The target is a glutathione transferase from rosids.

Target sequence: MVVKVYGPVKAACPQRVMVCLLEKGVNFEIVDVNLEVGEQKQPQFLSRQPFGQVPAVEDGDFRLFESRAIIRYYAAKYADRGPNLLGTTLEEKALVDQWLEVEAHNFNDLVYTLVLQLLVLPRSHGGAW

Starting minibinder: GPEELLEKLEEFVEPMAESARENGSALGRLVLLHPSAVIAQIVDELEEEIEDDPDDDSDSNRRLRRIVERLSRLAERLAELIERARR

The predicted pose of the binder on its target:
């Protein structure tokens, strides 16, 4: 079975999922979700992700959303191939969890704000630096 | 502004690097591969903007060049952490 990743290839959170699958050598298919016309807010996508956000994955009958939950799931499902992404001992796994939380709550917002301030706002309006 | 955001990002990298060195390589890959790619993309796009107007010596452009230099160093640092995680 091929994992289906729902979302545009160039959006950040679907890319987090794709990078993990590539690191584990897992085959996947991109199912495009057109954010410009609001496809993520339509009933057929809301059944996969109730908040209208990408990404979502479909793996046979199993559905999952939240990109950081998805990468933990596949890192564990395919623990026997590719690099060890979760650690081996209980302590190593706890430290991976710790730094995922740090990234999610602290680092992620800083990175996205940089994208907004450096790439998006200047290009949208000819805005000044 | 961007300078303050960079400072905060830089402050997270060193404790993360220390933890990875002490506790194993897996830490860097799962956490950092995607943020590293985003920062590298920012650098690439801003370098194209600088190259489009290479003679601009305004204060805004000098500031942009300094931001790009700091982002480039951050991207290199993240890449080093990811490469250590392969070992």
């Amino acid at each position: 079975m091929v994992v289906k990743v729902y979302g545009p290839v160039k959006a950040a959170c679907p890319q987090r999922v794709m990078v993990c699958l590539l690191e584990k050598g897992v085959n996947f298919e991109i199912v495009d979700v057109n954010l410009e016309v609001g496809e993520q807010k339509q009933p057929q996508f809301l059944s996969r992700q109730p908040f209208g956000q990408v990404p979502a994955v479909e793996d046979g009958d199993f559905r999952l959303f939240e990109s950081r939950a998805i990468i933990r799931y596949y890192a564990a499902k395919y623990a026997d191939r590719g690099p060890n992404l979760l650690g081996t001992t209980l302590e190593e796994k706890a430290l991976v969890d710790q730094w995922l939380e740090v990234e999610a709550h602290n680092f992620n917002d800083l990175v996205y704000t940089l994208v907004l301030q450096l790439l998006v706002l200047p290009r949208s309006h000819g805005g000044a630096w | 502004g961007p300078e303050e955001l960079l400072e905060k990002l830089e402050e997270f990298v060193e404790p993360m690097a220390e933890s990875a060195r002490e506790n194993g390589s897996a830490l860097g890959r799962l956490v950092l591969l995607h943020p590293s790619a985003v920062i590298a993309q920012i650098v690439d796009e801003l370098e194209e903007e600088i190259e489009d107007d290479p003679d601009d010596d305004s204060d805004s452009n000098r500031r942009l060049r300094r931001i790009v230099e700091r982002l480039s160093r951050l991207a290199e640092r993240l890449a080093e952490l990811i490469e250590r995680a392969r070992r």

All structures and binding changes described here came from computational predictions, not from lab measurements.

The first variant changed S to A at position 60, in the binder's third helix, and was predicted to be harmless. Serine only grazed the target's W129, and alanine did the same, suggesting that the hydroxyl contributed little. The starting design remained the parent.

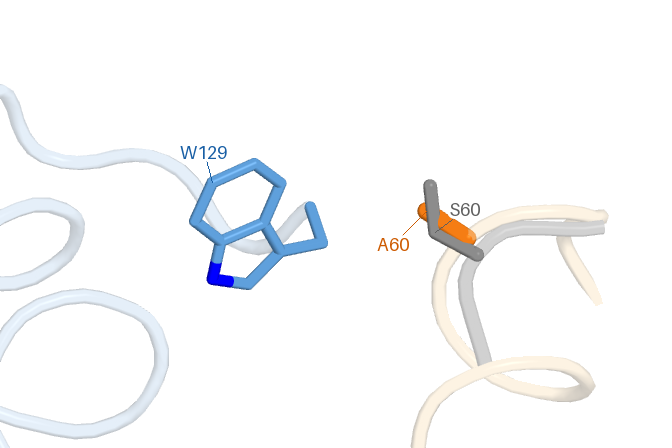
S to A at position 60 beside the target's W129, with the old side chain in gray, the new one in orange and the target in blue. Dashes in these pictures mark polar contacts in a single prediction; the text goes by what most predictions agree on, which may be fewer bonds.

Pairing N to L at loop position 23 with E to M at position 45 in helix 2 decreased predicted affinity. Leucine kept asparagine's contact with the target's L95. Methionine still lay against target L119 but could not replace glutamate's salt bridge to R123. That loss may have mattered, though neither mutation was tried alone.

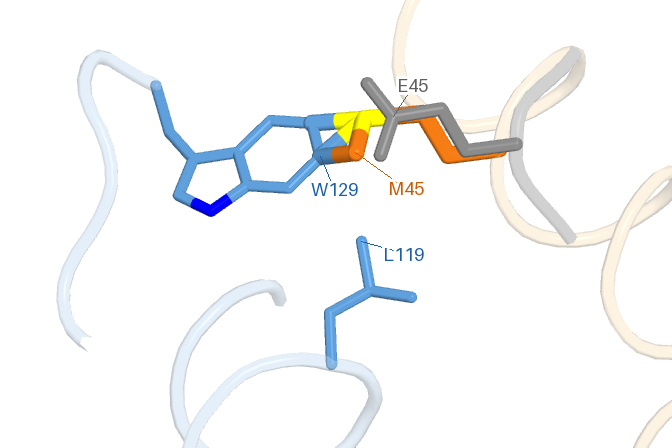
E to M at position 45 near target L119 and W129, with the old binder overlaid on the new pose.

Three mutations together, F to M at position 12, M to V at position 16 and L to E at position 33, were predicted to be tolerated. In helix 1, M12 kept the target's N106 and F107 but let go of V102 and L110, while V16 reached F107 as well as W99. In helix 2, E33 gave up most of leucine's contact with target V19 and E23. Gains and losses may have balanced, and the parent stayed.

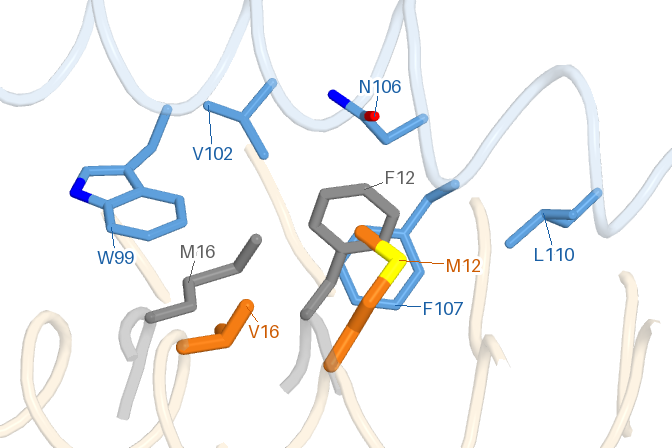
F to M at position 12 and M to V at position 16, with target W99, V102, N106, F107 and L110.

Changing R to Q at position 29, I to S at position 39 and E to P at position 49, all in helix 2, was computed to be unfavorable. None of the new residues held a lasting contact. The salt bridges from R29 to the target's E23 and from E49 to its R123 disappeared, and the binder moved. Proline can also disrupt a helix, so several causes were plausible.

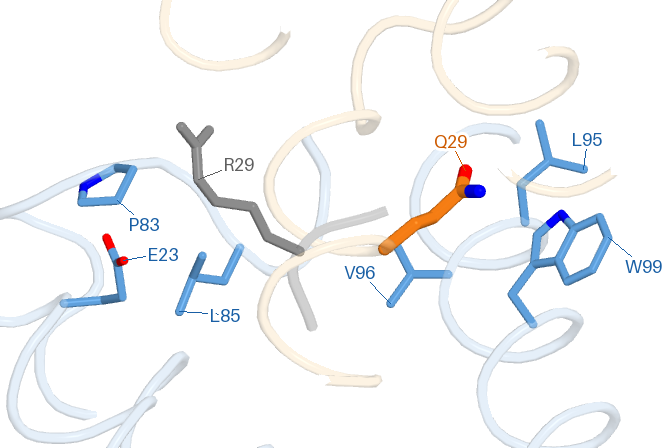
R to Q at position 29, with target residues including E23, P83 and L85.

With L to K at position 64 in helix 3, predicted affinity increased. Both side chains rested against the target's W129. Elsewhere, the binder's H34 traded a hydrogen bond to the backbone of target A12 for one to Y112. A polar residue may suit position 64 better than leucine, although the local contacts did not explain the gain. This variant became the parent.

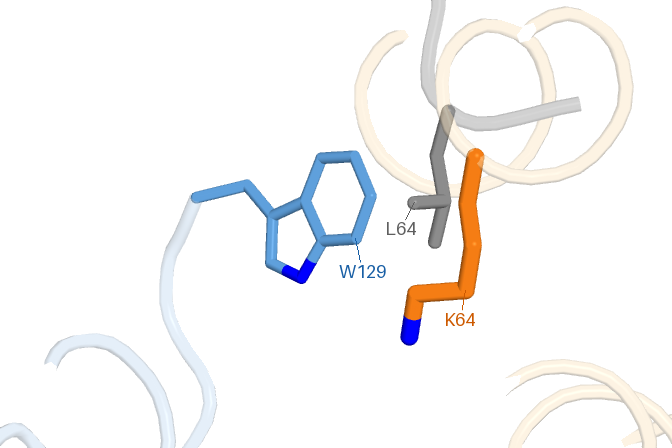
L to K at position 64 beside target W129.

The combination of L to H at position 33 and L to K at position 46, both in helix 2, was predicted to impair binding. H33 retained the target's V19 but lost E23. K46 stayed against target W129 and exchanged L119 for L118, hydrogen bonding to its backbone. Placing a charge among these nonpolar residues may have cost more than the bond returned, but histidine could also have been responsible.

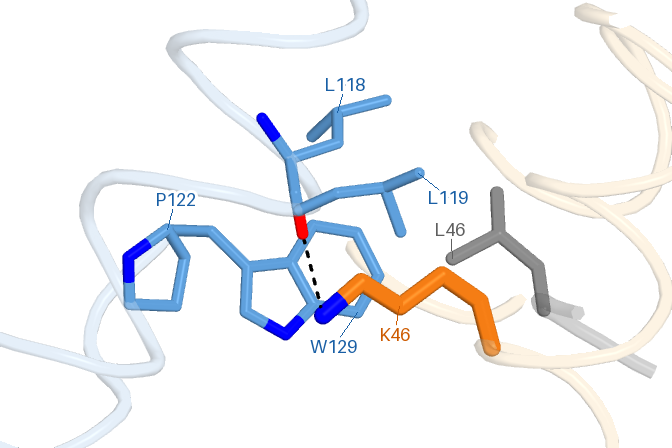
L to K at position 46 among target L118, L119, P122 and W129.

The next variant carried A to F at position 20, V to I at position 31 and P to V at position 35, and was predicted to improve binding. From helix 1, F20 reached the target's W99, which alanine had not engaged. In helix 2, I31 kept target E103 and swapped W99 and L100 for R16, while V35 preserved proline's contacts with E103 and F107.

The binder settled into a new position, with its M16 meeting target F107, its S25 meeting V96 and its N23 backbone hydrogen bonding to W99. The extra nonpolar bulk plausibly fitted this surface better. All three mutations were carried forward in the new parent.

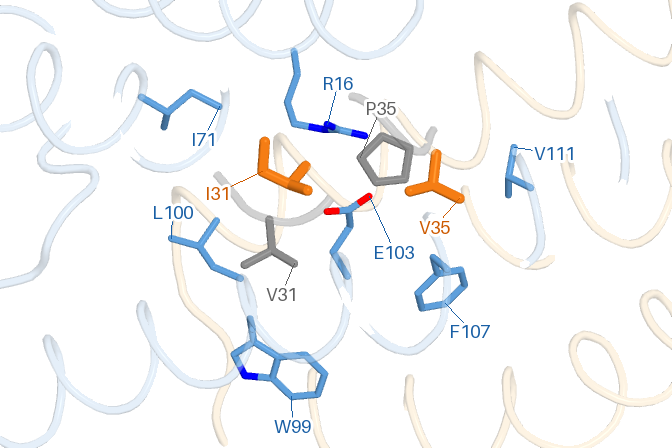
V to I at position 31 and P to V at position 35, with target residues including R16, W99, L100, E103 and F107.

Introducing L to Y at position 9 and L to F at position 27 was predicted to be very damaging. Y9, in helix 1, kept the target's L110 but lost F107. In helix 2, L27 had nestled among target I71, L85, V96 and L100, and phenylalanine held all but L85. The N23 hydrogen bond to target W99 also vanished. One or both rings may have been too bulky for a site that fitted leucine.

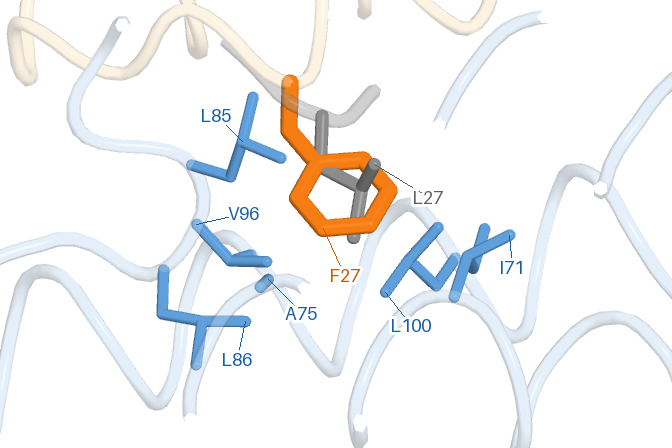
L to F at position 27 among target residues including I71, L85, V96 and L100.

Predicted affinity fell sharply with L to F at position 9 and F to Q at position 12. F9 left the target's F107 and L110 for V111 and L114, while Q12 kept F107 and L110 but lost N106. As in the previous variant, a ring at position 9 failed to hold target F107. A polar glutamine against this nonpolar patch may have added to the cost.

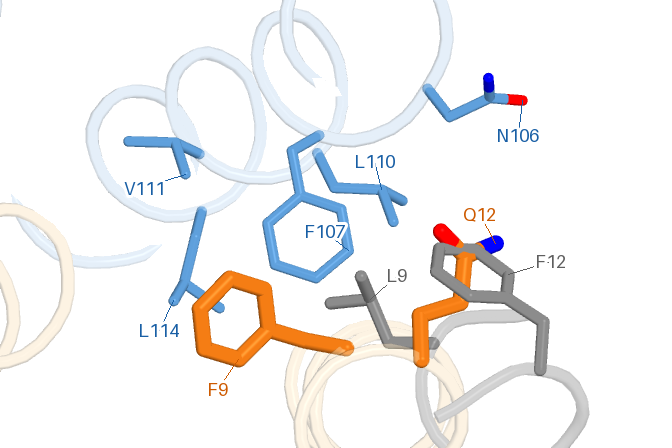
L to F at position 9 and F to Q at position 12, with target N106, F107, L110, V111 and L114.

On its own, L to K at position 27 was predicted to be highly harmful. Lysine abandoned the pocket formed by the target's I71, L85, V96 and L100 and lay against E92 instead. The binder shifted, and helix 1 lost contacts with target F107 and L110. L27 thus appeared to be a hydrophobic anchor, in a pocket poorly suited to a charge.

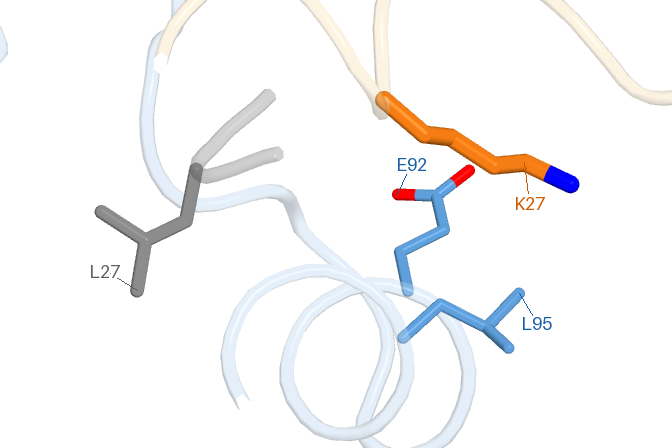
L to K at position 27 near target E92 and L95, with the old binder overlaid on the new pose.

Two mutations in helix 2, I to V at position 31 and V to I at position 38, were computed to be strongly unfavorable. V31 returned to the target's W99 and L100 and lost R16, while I38 touched A12 and F107 in addition to V111. Helix 1 again lost contacts with target F107 and L110. Each mutation moved just one methyl group, hinting at a tight fit, though their effects could not be separated.

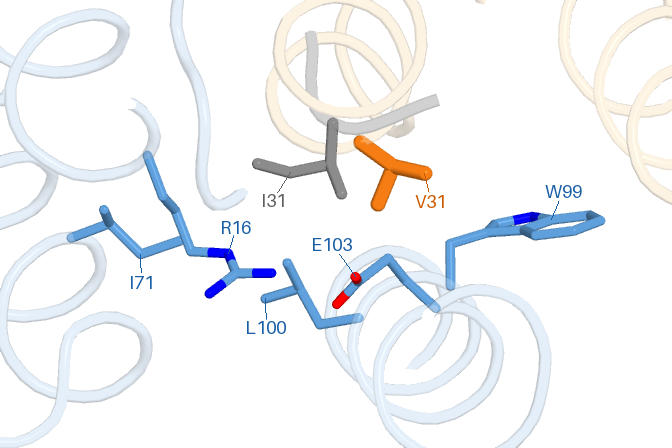
I to V at position 31, with target R16, I71, W99, L100 and E103.

Combining P to V at position 2, L to S at position 27 and E to I at position 49 greatly decreased predicted affinity. V2, at the start of helix 1, kept the target's L118 and added W129. I49 lost the salt bridge to target R123, and S27 touched only L95 as the binder changed position. Vacating the leucine's pocket was a likely cause, given the result with lysine.

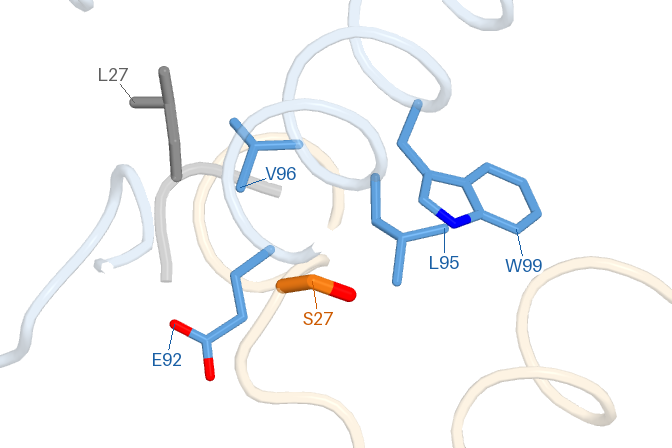
L to S at position 27 near target E92, L95, V96 and W99, with the old binder overlaid on the new pose.

A variant with P to D at position 2, E to D at position 49 and L to E at position 71 was predicted to impair binding severely. D49 preserved the salt bridge to the target's R123. D2 only brushed target Q117 and L118, and E71, in helix 3, lost leucine's faint contact with L114 and L118. New charges beside these leucines may have driven the accompanying shift of the binder.

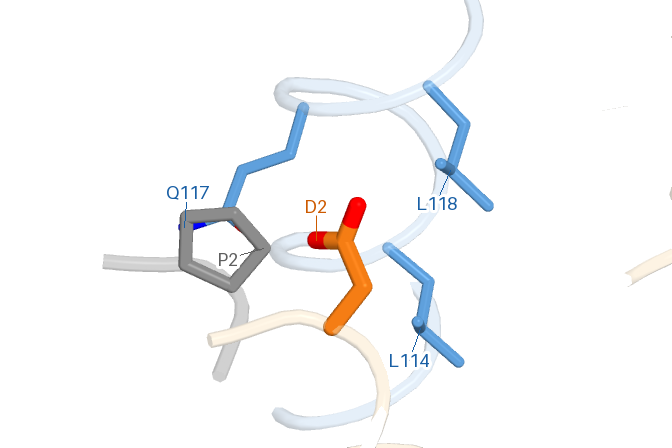
P to D at position 2 near target L114, Q117 and L118.

Changing S to Y at position 19 in helix 1 produced a large drop in predicted affinity. Tyrosine touched the target's W99 just as serine had, but contacts were lost between binder F12 and target L110, M16 and F107, and N23 and L95. The ring probably needed more room than was available and disturbed the helix's seating.

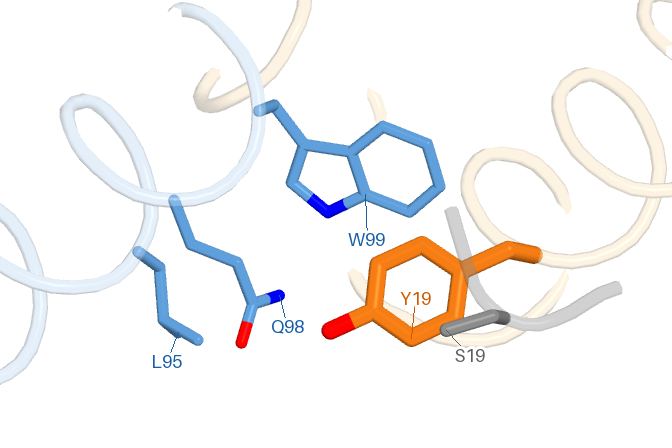
S to Y at position 19 beside target L95, Q98 and W99.

Together, F to L at position 12 and E to F at position 49 were predicted to be advantageous. L12 retained the target's N106 and F107 without L110. F49 gave up the salt bridge to target R123 and only skimmed L118, L119, R123 and W129. Elsewhere, binder L30 gained target C20, and binder Q41 hydrogen bonded to Q15. The gain may have been indirect and could not be assigned to either mutation. Both entered the new parent.

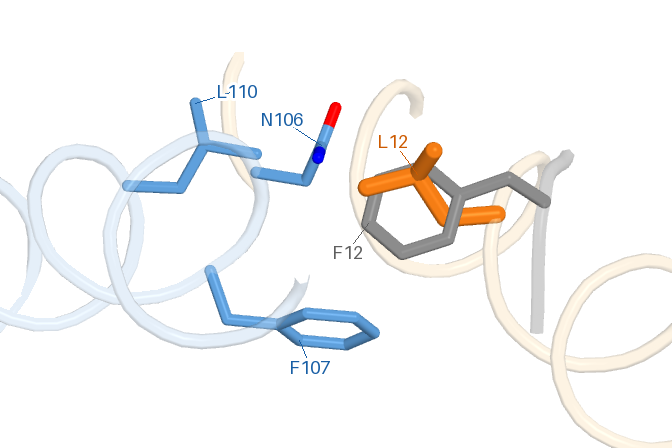
F to L at position 12, with target N106, F107 and L110.

The pair S to E at position 19 and H to F at position 34 was predicted to be strongly damaging. E19 remained against the target's W99. In helix 2, H34 had fitted against target A12, Q15 and R16 and hydrogen bonded to Q15, whereas phenylalanine, which cannot make that bond, kept only R16. Losing the polar contact, crowding position 19, or both could explain the result.

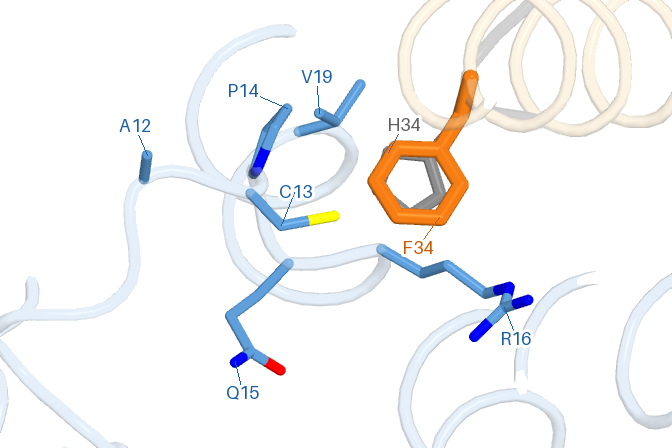
H to F at position 34, with target residues including A12, Q15 and R16.

K to Q at position 64 left predicted affinity essentially unchanged. Glutamine made no persistent contact with the target's W129, so neither that contact nor lysine's charge seemed necessary. The earlier gain here may have come from replacing leucine with something polar. The parent kept its lysine.

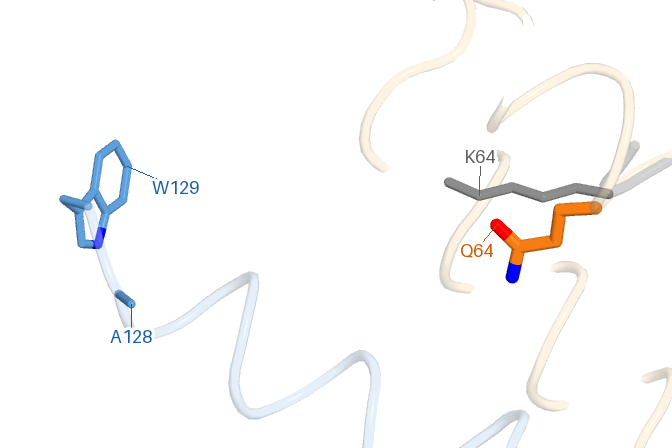
K to Q at position 64 near target A128 and W129.

Changing F to I at position 20 was computed to be highly unfavorable. Isoleucine did not reach the target's W99. Binder S19 gained a hydrogen bond to that tryptophan, but the N23 backbone lost its own, and the backbone bond between binder L27 and target L85 also broke. The phenyl ring seemed to support the neighboring loop in a way that a shorter, branched side chain could not.

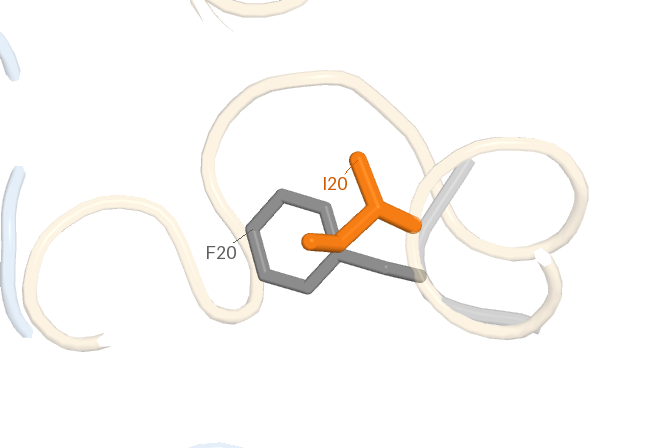
F to I at position 20, with the old binder overlaid on the new pose and no target residue close enough to draw.

The best design overall was the parent carrying L12, F20, I31, V35, F49 and K64. Its interface was modelled with confidence, and its predicted binding was far better than that of the starting design.

Final sequence: GPEELLEKLEELVEPMAESFRENGSALGRLILLHVSAVIAQIVDELEEFIEDDPDDDSDSNRRKRRIVERLSRLAERLAELIERARR

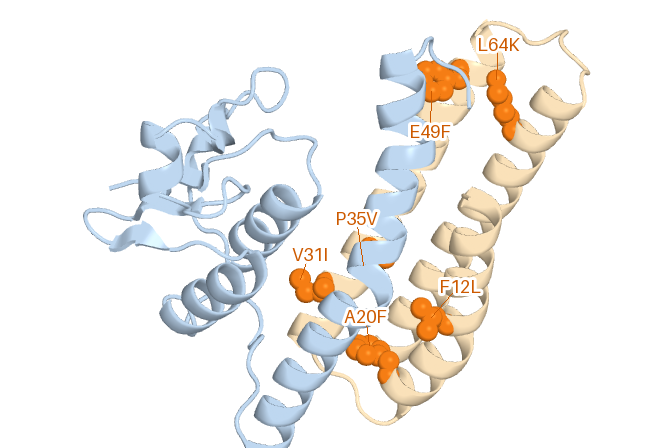
The final complex, with the target in pale blue, the binder in pale orange and the side chains that differ from the start as orange spheres.

For this target, the predictions favored a closely fitted, mostly nonpolar interface. Single mutations gave the clearest guidance: leucine at binder position 27 for the pocket of target I71, L85, V96 and L100, phenylalanine at position 20 against W99, and a small serine beside it at position 19. At position 64, a polar residue was preferred to leucine.

Evidence from combined mutations was less certain. It favored leucines at binder positions 9 and 12 against target F107, I31 and V35 near E103, V38 against V111, and L46 by L118, L119 and W129. Histidine at position 34 supplied a hydrogen bond to target Q15, while the salt bridges from positions 29 and 49 were absent from the best design. The predictions argued against a charge at position 27, bulk at position 19 and loss of the ring at position 20 and, more tentatively, against aromatics at position 9 and new charges beside the target's L114, L118 and L119.